# Shaping a minibinder against an ApaG domain

The target is an ApaG domain from Martelella. The site comprises an exposed beta strand, an adjacent short helix and nearby loops.

Target sequence: MLFCARTRDIEVKVEPLFQTDLSRPQDNCYVWSCSVEVINHGDRRICIVARHWHAADEFGLVRDFGDSATVIGQPVLDPGQHFQYRSAGPLKTPSGVMFGHCLMQMEDGELLEIALPGCSLDSPYAGHRMN

Starting binder, 87 residues: SYLYKIIVFDEFGWYDIYIFETAEEAIAFIKNAVEQNEDSEITAEDKEEVEELLASIKENEGEEGEYVLRIEKEDGSITQFNIVIER

Folding the sequences together gives this model.
Amino acid sequence: MLFCARTRDIEVKVEPLFQTDLSRPQDNCYVWSCSVEVINHGDRRICIVARHWHAADEFGLVRDFGDSATVIGQPVLDPGQHFQYRSAGPLKTPSGVMFGHCLMQMEDGELLEIALPGCSLDSPYAGHRMN
Amino acid sequence: SYLYKIIVFDEFGWYDIYIFETAEEAIAFIKNAVEQNEDSEITAEDKEEVEELLASIKENEGEEGEYVLRIEKEDGSITQFNIVIER
């Protein structure tokens, strides 16, 4: 399922994909790969300077997904350009949620906090209970 | 043509995957990722290792390859880059 959010002229798209081959349900290990795309619909150059992503499982345990500003390489987006990457990580439950934000710097030096879409992390094992 | 796949790992089993279509893009990504982490200073030896690795990627442009770069920061955290060049 594709999730989208927009803050001013910056759009963020996230598509979680459950990774059956990487998951080990018998060990409470459920893995998603998230394709992320950031699109500059505006008329100014931007730079992605930080990323703060989190996931929460069914027990409310929150984990950070590759949360490092320097690791993202601080891509620069001219008007109409986009930046895309994938991020992957496990949860201990067959479902969860993902949320967060990015920090962007405009070419005039303004800092803007961009919302990431709230994402449902679903799997084929969701709703399968012992009872 | 070749794809430059950069996999970035943290200590907790999470990872990011970046794919570039040129050596120049991949080199710029790694350089920016390493150099802009100024809150976590790396040694002169690590800086030299990074430059040697980037030079190797550029020199072997158009060839399949695999490189590993491991950086330890001042806070003791470790970042590992696996670079895979493939068709």

All structures and binding effects described here were estimated computationally, and none was tested experimentally.

Initially, the binder's second strand paired with the target's, Y15 and I17 making backbone hydrogen bonds to target A88 and R86. The binder's helix lay against the target's I72–Q74 loop. Each mutant was compared with the template, meaning the best design up to that point. Mutations always refer to the binder.

## The paired strand and the helix beside it

The D16->G + Y18->L + F29->Y variant was predicted to be a much weaker binder than the template. D16 had formed a salt bridge with target R51, Y18 had rested on target F83 and Y85, and F29 on target I72 and G73. The mutant could not be placed reliably, so its contacts were unknown.

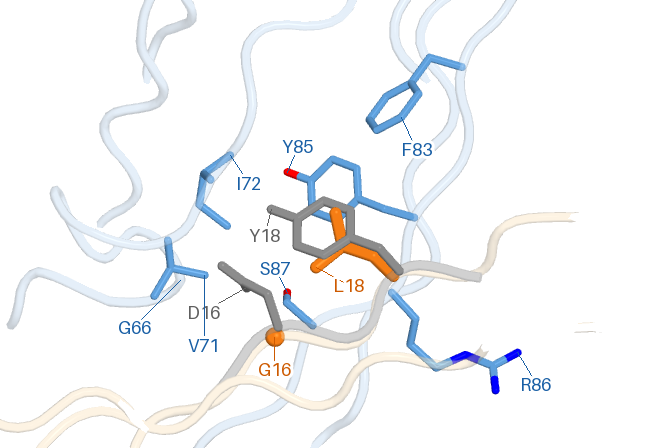
Y18->L and D16->G near target F83, Y85 and S87, with old side chains gray, new ones orange and target residues blue. Dashes in these pictures mark polar contacts in a single prediction; the discussion ignores those that don't recur across predictions.

In silico, the affinity of I17->T + Q36->Y improved over the template. T17 kept the backbone bond to target R86 but no longer packed against it, while Y36 still touched target Q74 without the former hydrogen bond. These contacts did not explain the gain. Both mutations were carried forward.

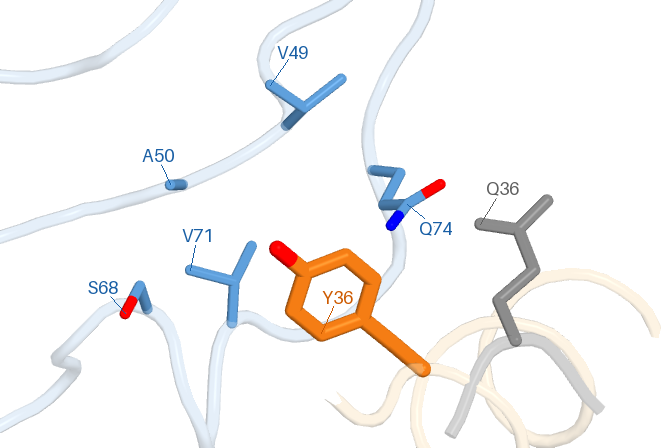
Q36->Y near target V49, V71 and Q74.

Introducing D16->S + T17->I + F29->A sharply decreased predicted affinity. S16 still hydrogen-bonded to target S87, but a neutral serine could not replace the salt bridge to target R51. A29 reached target I72 but lost G73. Both losses plausibly contributed.

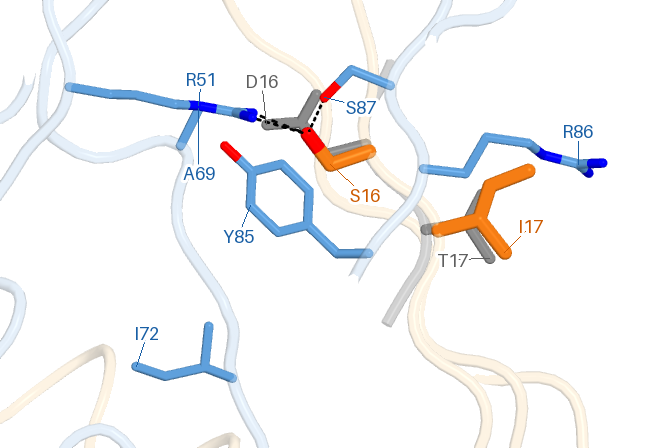
D16->S and T17->I near target R51, R86 and S87.

W14->Q + Y36->T probably impaired binding severely. The large W14 ring had covered target F65 and S87–P90, also donating a hydrogen bond to the P90 backbone. The binder now sat differently, with Q14 only grazing target R86 and T36 making no lasting contact, suggesting that an anchor had gone.

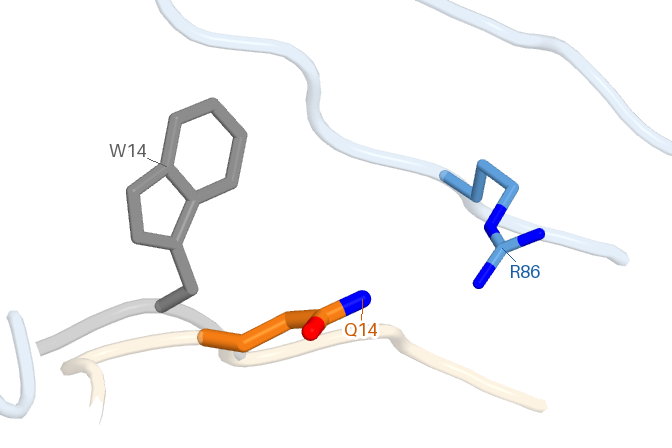
W14->Q near target R86, with the old binder overlaid on the new pose.

The D16->W + Y18->M substitutions greatly reduced modeled affinity. They removed both the charge facing target R51 and the ring against target F83 and Y85. No dependable binding arrangement emerged, and the two effects could not be separated.

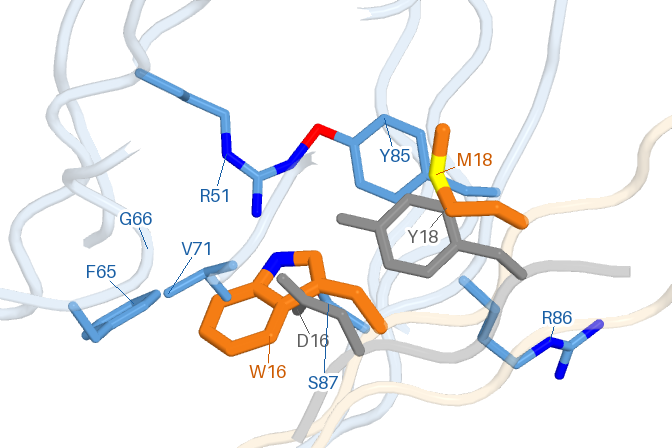
D16->W and Y18->M near target R51, Y85 and S87.

## The aromatic cluster and the end of the helix

In terms of predicted binding, D10->M + Y18->F was an improvement over the template. F18 retained target F83 and Y85 and added I72, nonpolar company that may suit a ring without a hydroxyl. M10 only brushed target R51 and S87, whereas D10 had brushed F65. The pair entered the template.

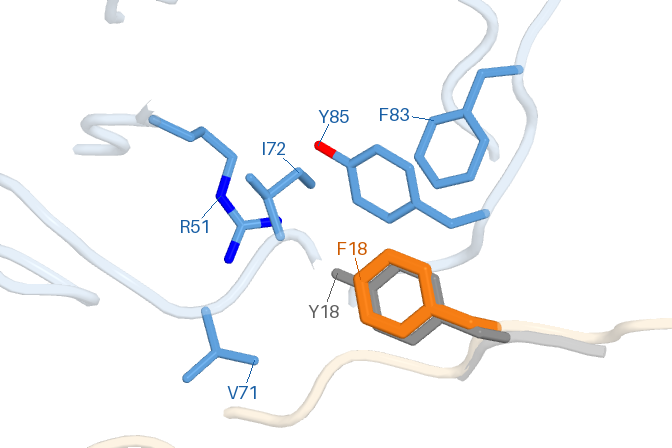
Y18->F near target I72, F83 and Y85.

The A33->S + Y36->N + N37->L variant was a stronger binder than the template in the models. N36 gave up the tyrosine's contact with target A69, but its amide hydrogen-bonded to target Q74 and the V49 backbone. L37 gained a hydrophobic contact with target V71, while S33 remained peripheral. Elsewhere, binder M10 reached target W53, and binder K73 formed a salt bridge with target D67. All three mutations were kept.

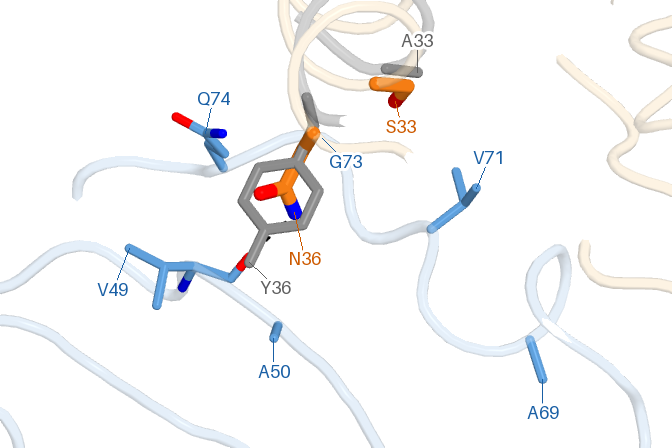
Y36->N and A33->S near target V49, V71 and Q74.

The computed affinity of Y15->T + N36->G + T79->I was on par with the template, which was retained. T15 preserved the backbone bond to target A88, which needs no aromatic ring. G36 lost the amide's hydrogen bonds, and I79 lost the bond to target S68, although the backbone of binder F9 gained one there. The lost bonds thus seemed dispensable or compensated.

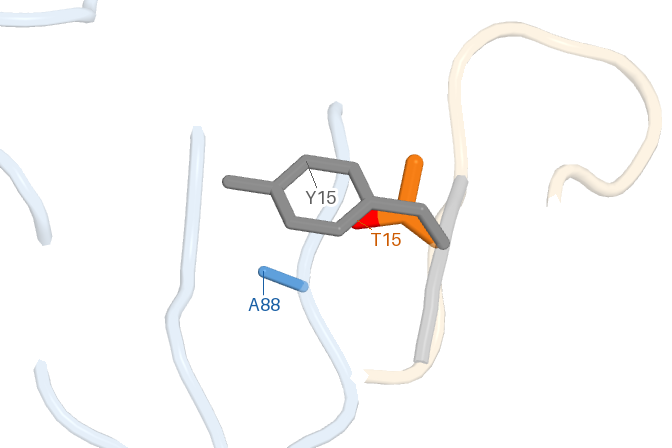
Y15->T beside target A88.

Introducing F18->Y + N36->T left predicted affinity essentially unchanged. Y18 traded packing on target I72 for a hydrogen bond to the target V71 backbone. T36 still bonded to target Q74 and touched T70, but lost V49. The exchanges may have balanced, and the template stayed.

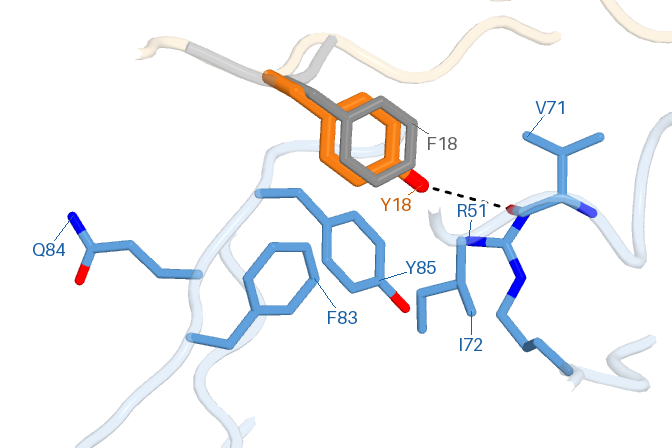
F18->Y near target V71, I72, F83 and Y85.

E11->G + S33->V + T79->G was expected to impair binding greatly. V33 gained packing on target V71, but the glycines gave up most contact with target F65 and all steady contact with S68. Binder M10 also lost target W53 and A69. Glycine's flexibility may have loosened the binder's strands.

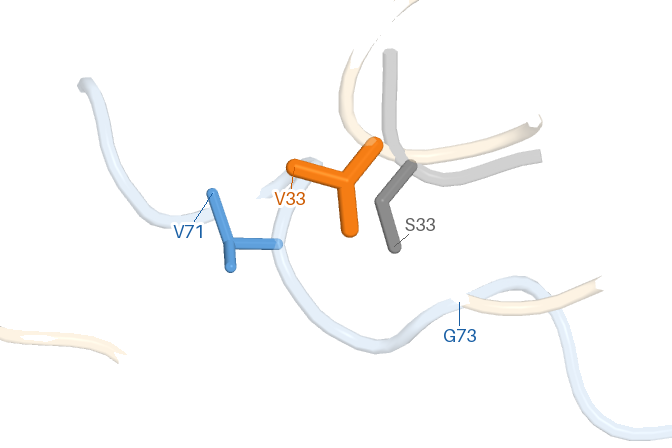
S33->V near target V71 and G73.

The Y15->F + F18->Y substitutions reduced predicted affinity. F15 engaged target A88 as before. Y18 again lost target I72, this time without a compensating hydrogen bond, and binder K73 lost its salt bridge. Because Y18 had been tolerated alongside T36, its effect may depend on context.

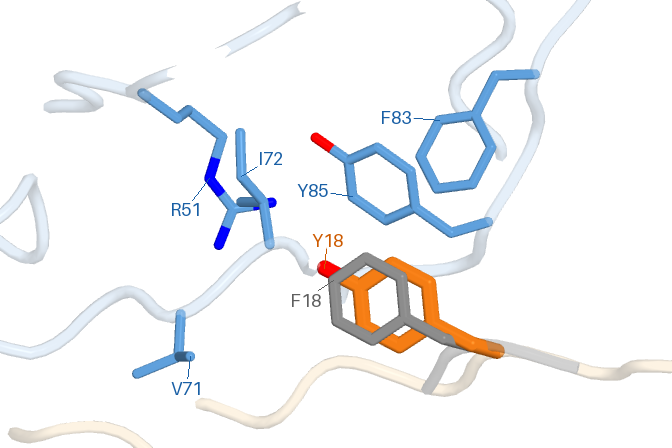
F18->Y near target I72, F83 and Y85.

## The surfaces around target W53, F65 and V71

For modeled binding, W14->Y + F29->W + N32->Y was a large step backward. Y14 kept the hydrogen bond to target P90 but, being smaller, lost target W53, S87, A88 and M98. W29 lost target V71, and Y32 lost the bond to the target G73 backbone. The binder shifted, suggesting that aromatic rings were not interchangeable here.

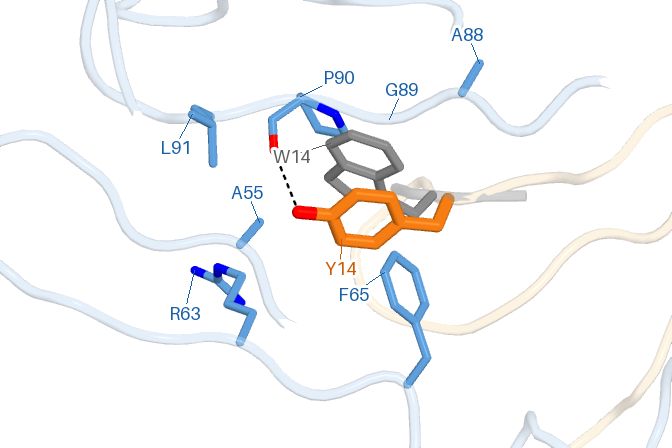
W14->Y near target F65, G89 and P90.

The V8->I + D16->V variant was predicted to be a far weaker binder. I8 touched target I72 instead of V71. V16 packed against target Y85 but could offer neither charge to target R51 nor a hydrogen bond to S87. As with earlier replacements of D16, the missing salt bridge was a likely cause.

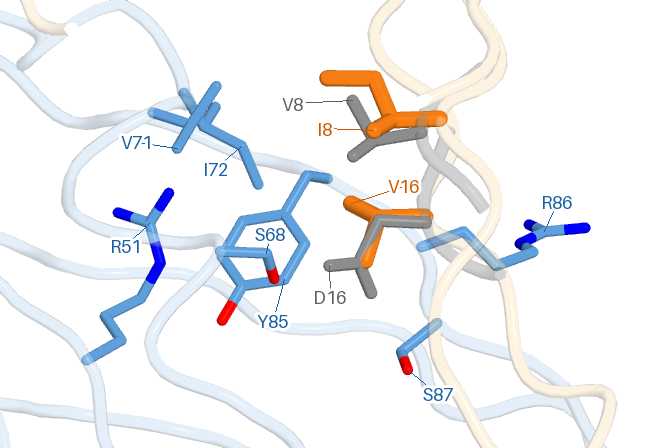
D16->V and V8->I near target R51, V71, I72 and Y85.

In silico, the affinity of V8->W + E11->H + L37->K declined. W8 also exchanged target V71 for I72, H11 only skimmed target F65 and D67, and charged K37 left target V71. Binder M10 lost target W53, S68 and A69, so poorer nonpolar packing probably outweighed the new contacts elsewhere.

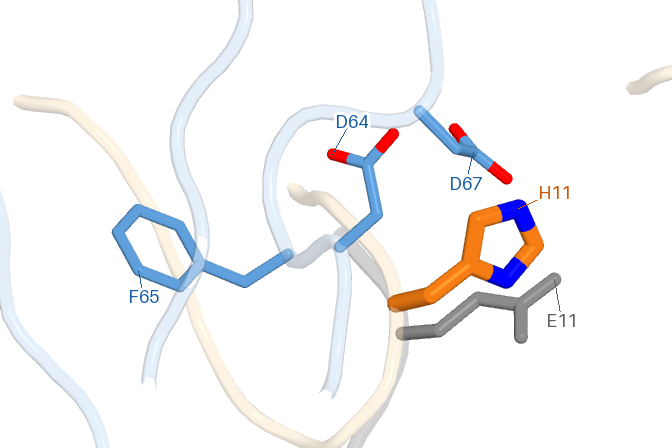
E11->H near target D64, F65 and D67.

Introducing F12->K + S33->V decreased computed affinity. The F12 ring had lain against target R63 and F65, whereas K12 offered only a hydrogen bond to the target V62 backbone, apparently a poor exchange. V33 stayed marginal, and binder M10 again lost packing.

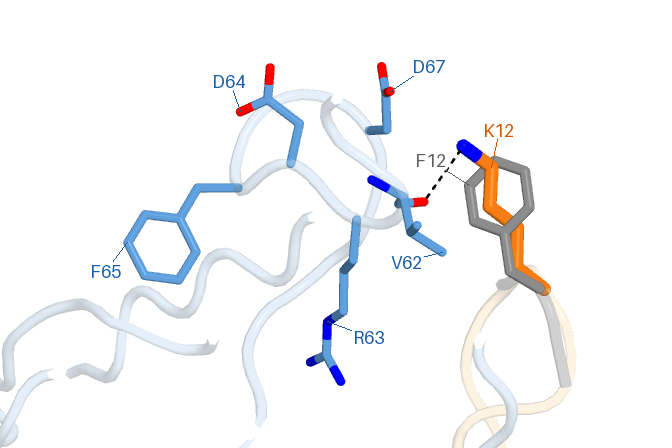
F12->K near target V62, R63 and F65.

F9->D + F29->I + E38->R probably weakened binding substantially. I29 kept target I72 and G73 but fell short of V71, and neither D9 nor R38 engaged the target steadily. Since F9 had scarcely touched the target, placing a charge there may instead have disturbed the binder's fold.

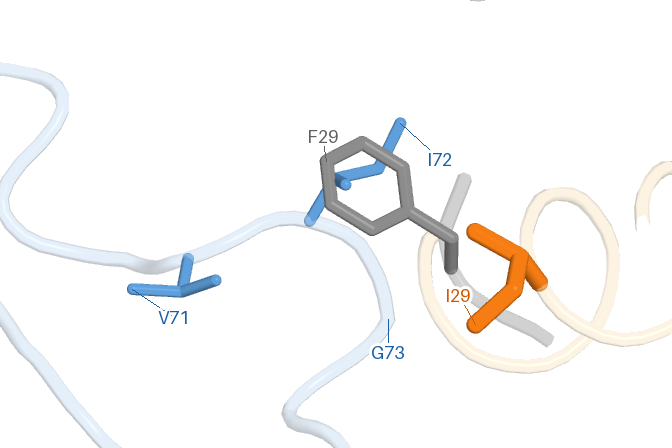
F29->I near target V71, I72 and G73.

The F12->V + N32->G substitutions lowered predicted affinity. V12 lost the ring's packing on target R63 and F65. G32 made a backbone bond to target Q74 but surrendered the asparagine's packing and its bond to target G73. Both smaller residues apparently covered too little surface.

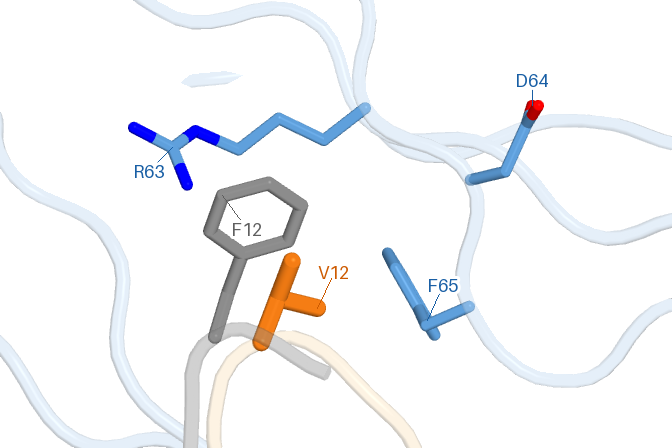
F12->V near target R63, D64 and F65.

## The assembled interface

The best design carried D10->M + I17->T + Y18->F + A33->S + Q36->N + N37->L. It had a confidently modeled interface and was predicted to bind far better than the starting design.

Final sequence: SYLYKIIVFMEFGWYDTFIFETAEEAIAFIKNSVENLEDSEITAEDKEEVEELLASIKENEGEEGEYVLRIEKEDGSITQFNIVIER

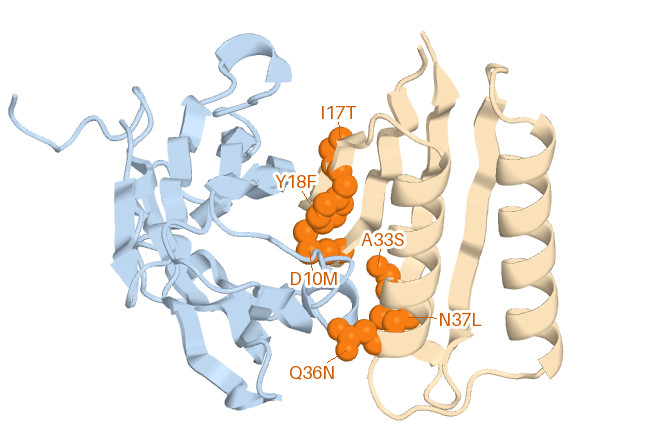
The final complex, with the target pale blue, the binder pale orange and side chains that differ from the start shown as orange spheres.

Mutations always came in groups, so individual preferences remain inferences. The predictions favor backbone pairing of binder positions 15 and 17 with target A88 and R86, flanked by tryptophan at 14 over target F65 and P90, aspartate at 16 facing target R51, and phenylalanine at 29 on target V71–G73. Every mutant that replaced W14, D16 or F29 fared much worse in the models.

Around this core, the predictions favor an aromatic ring at 18, preferably phenylalanine, against target F83 and Y85, and phenylalanine at 12 against target R63 and F65. They also favor methionine at 10 near target W53, valine at 8 and leucine at 37 on target V71, and asparagine at 32 beside target G73. Position 36 appears more permissive. The models argue against removing the charge at 16, resizing the rings at 14 and 29, or trading the nonpolar contacts at 12 and 37 for lysine.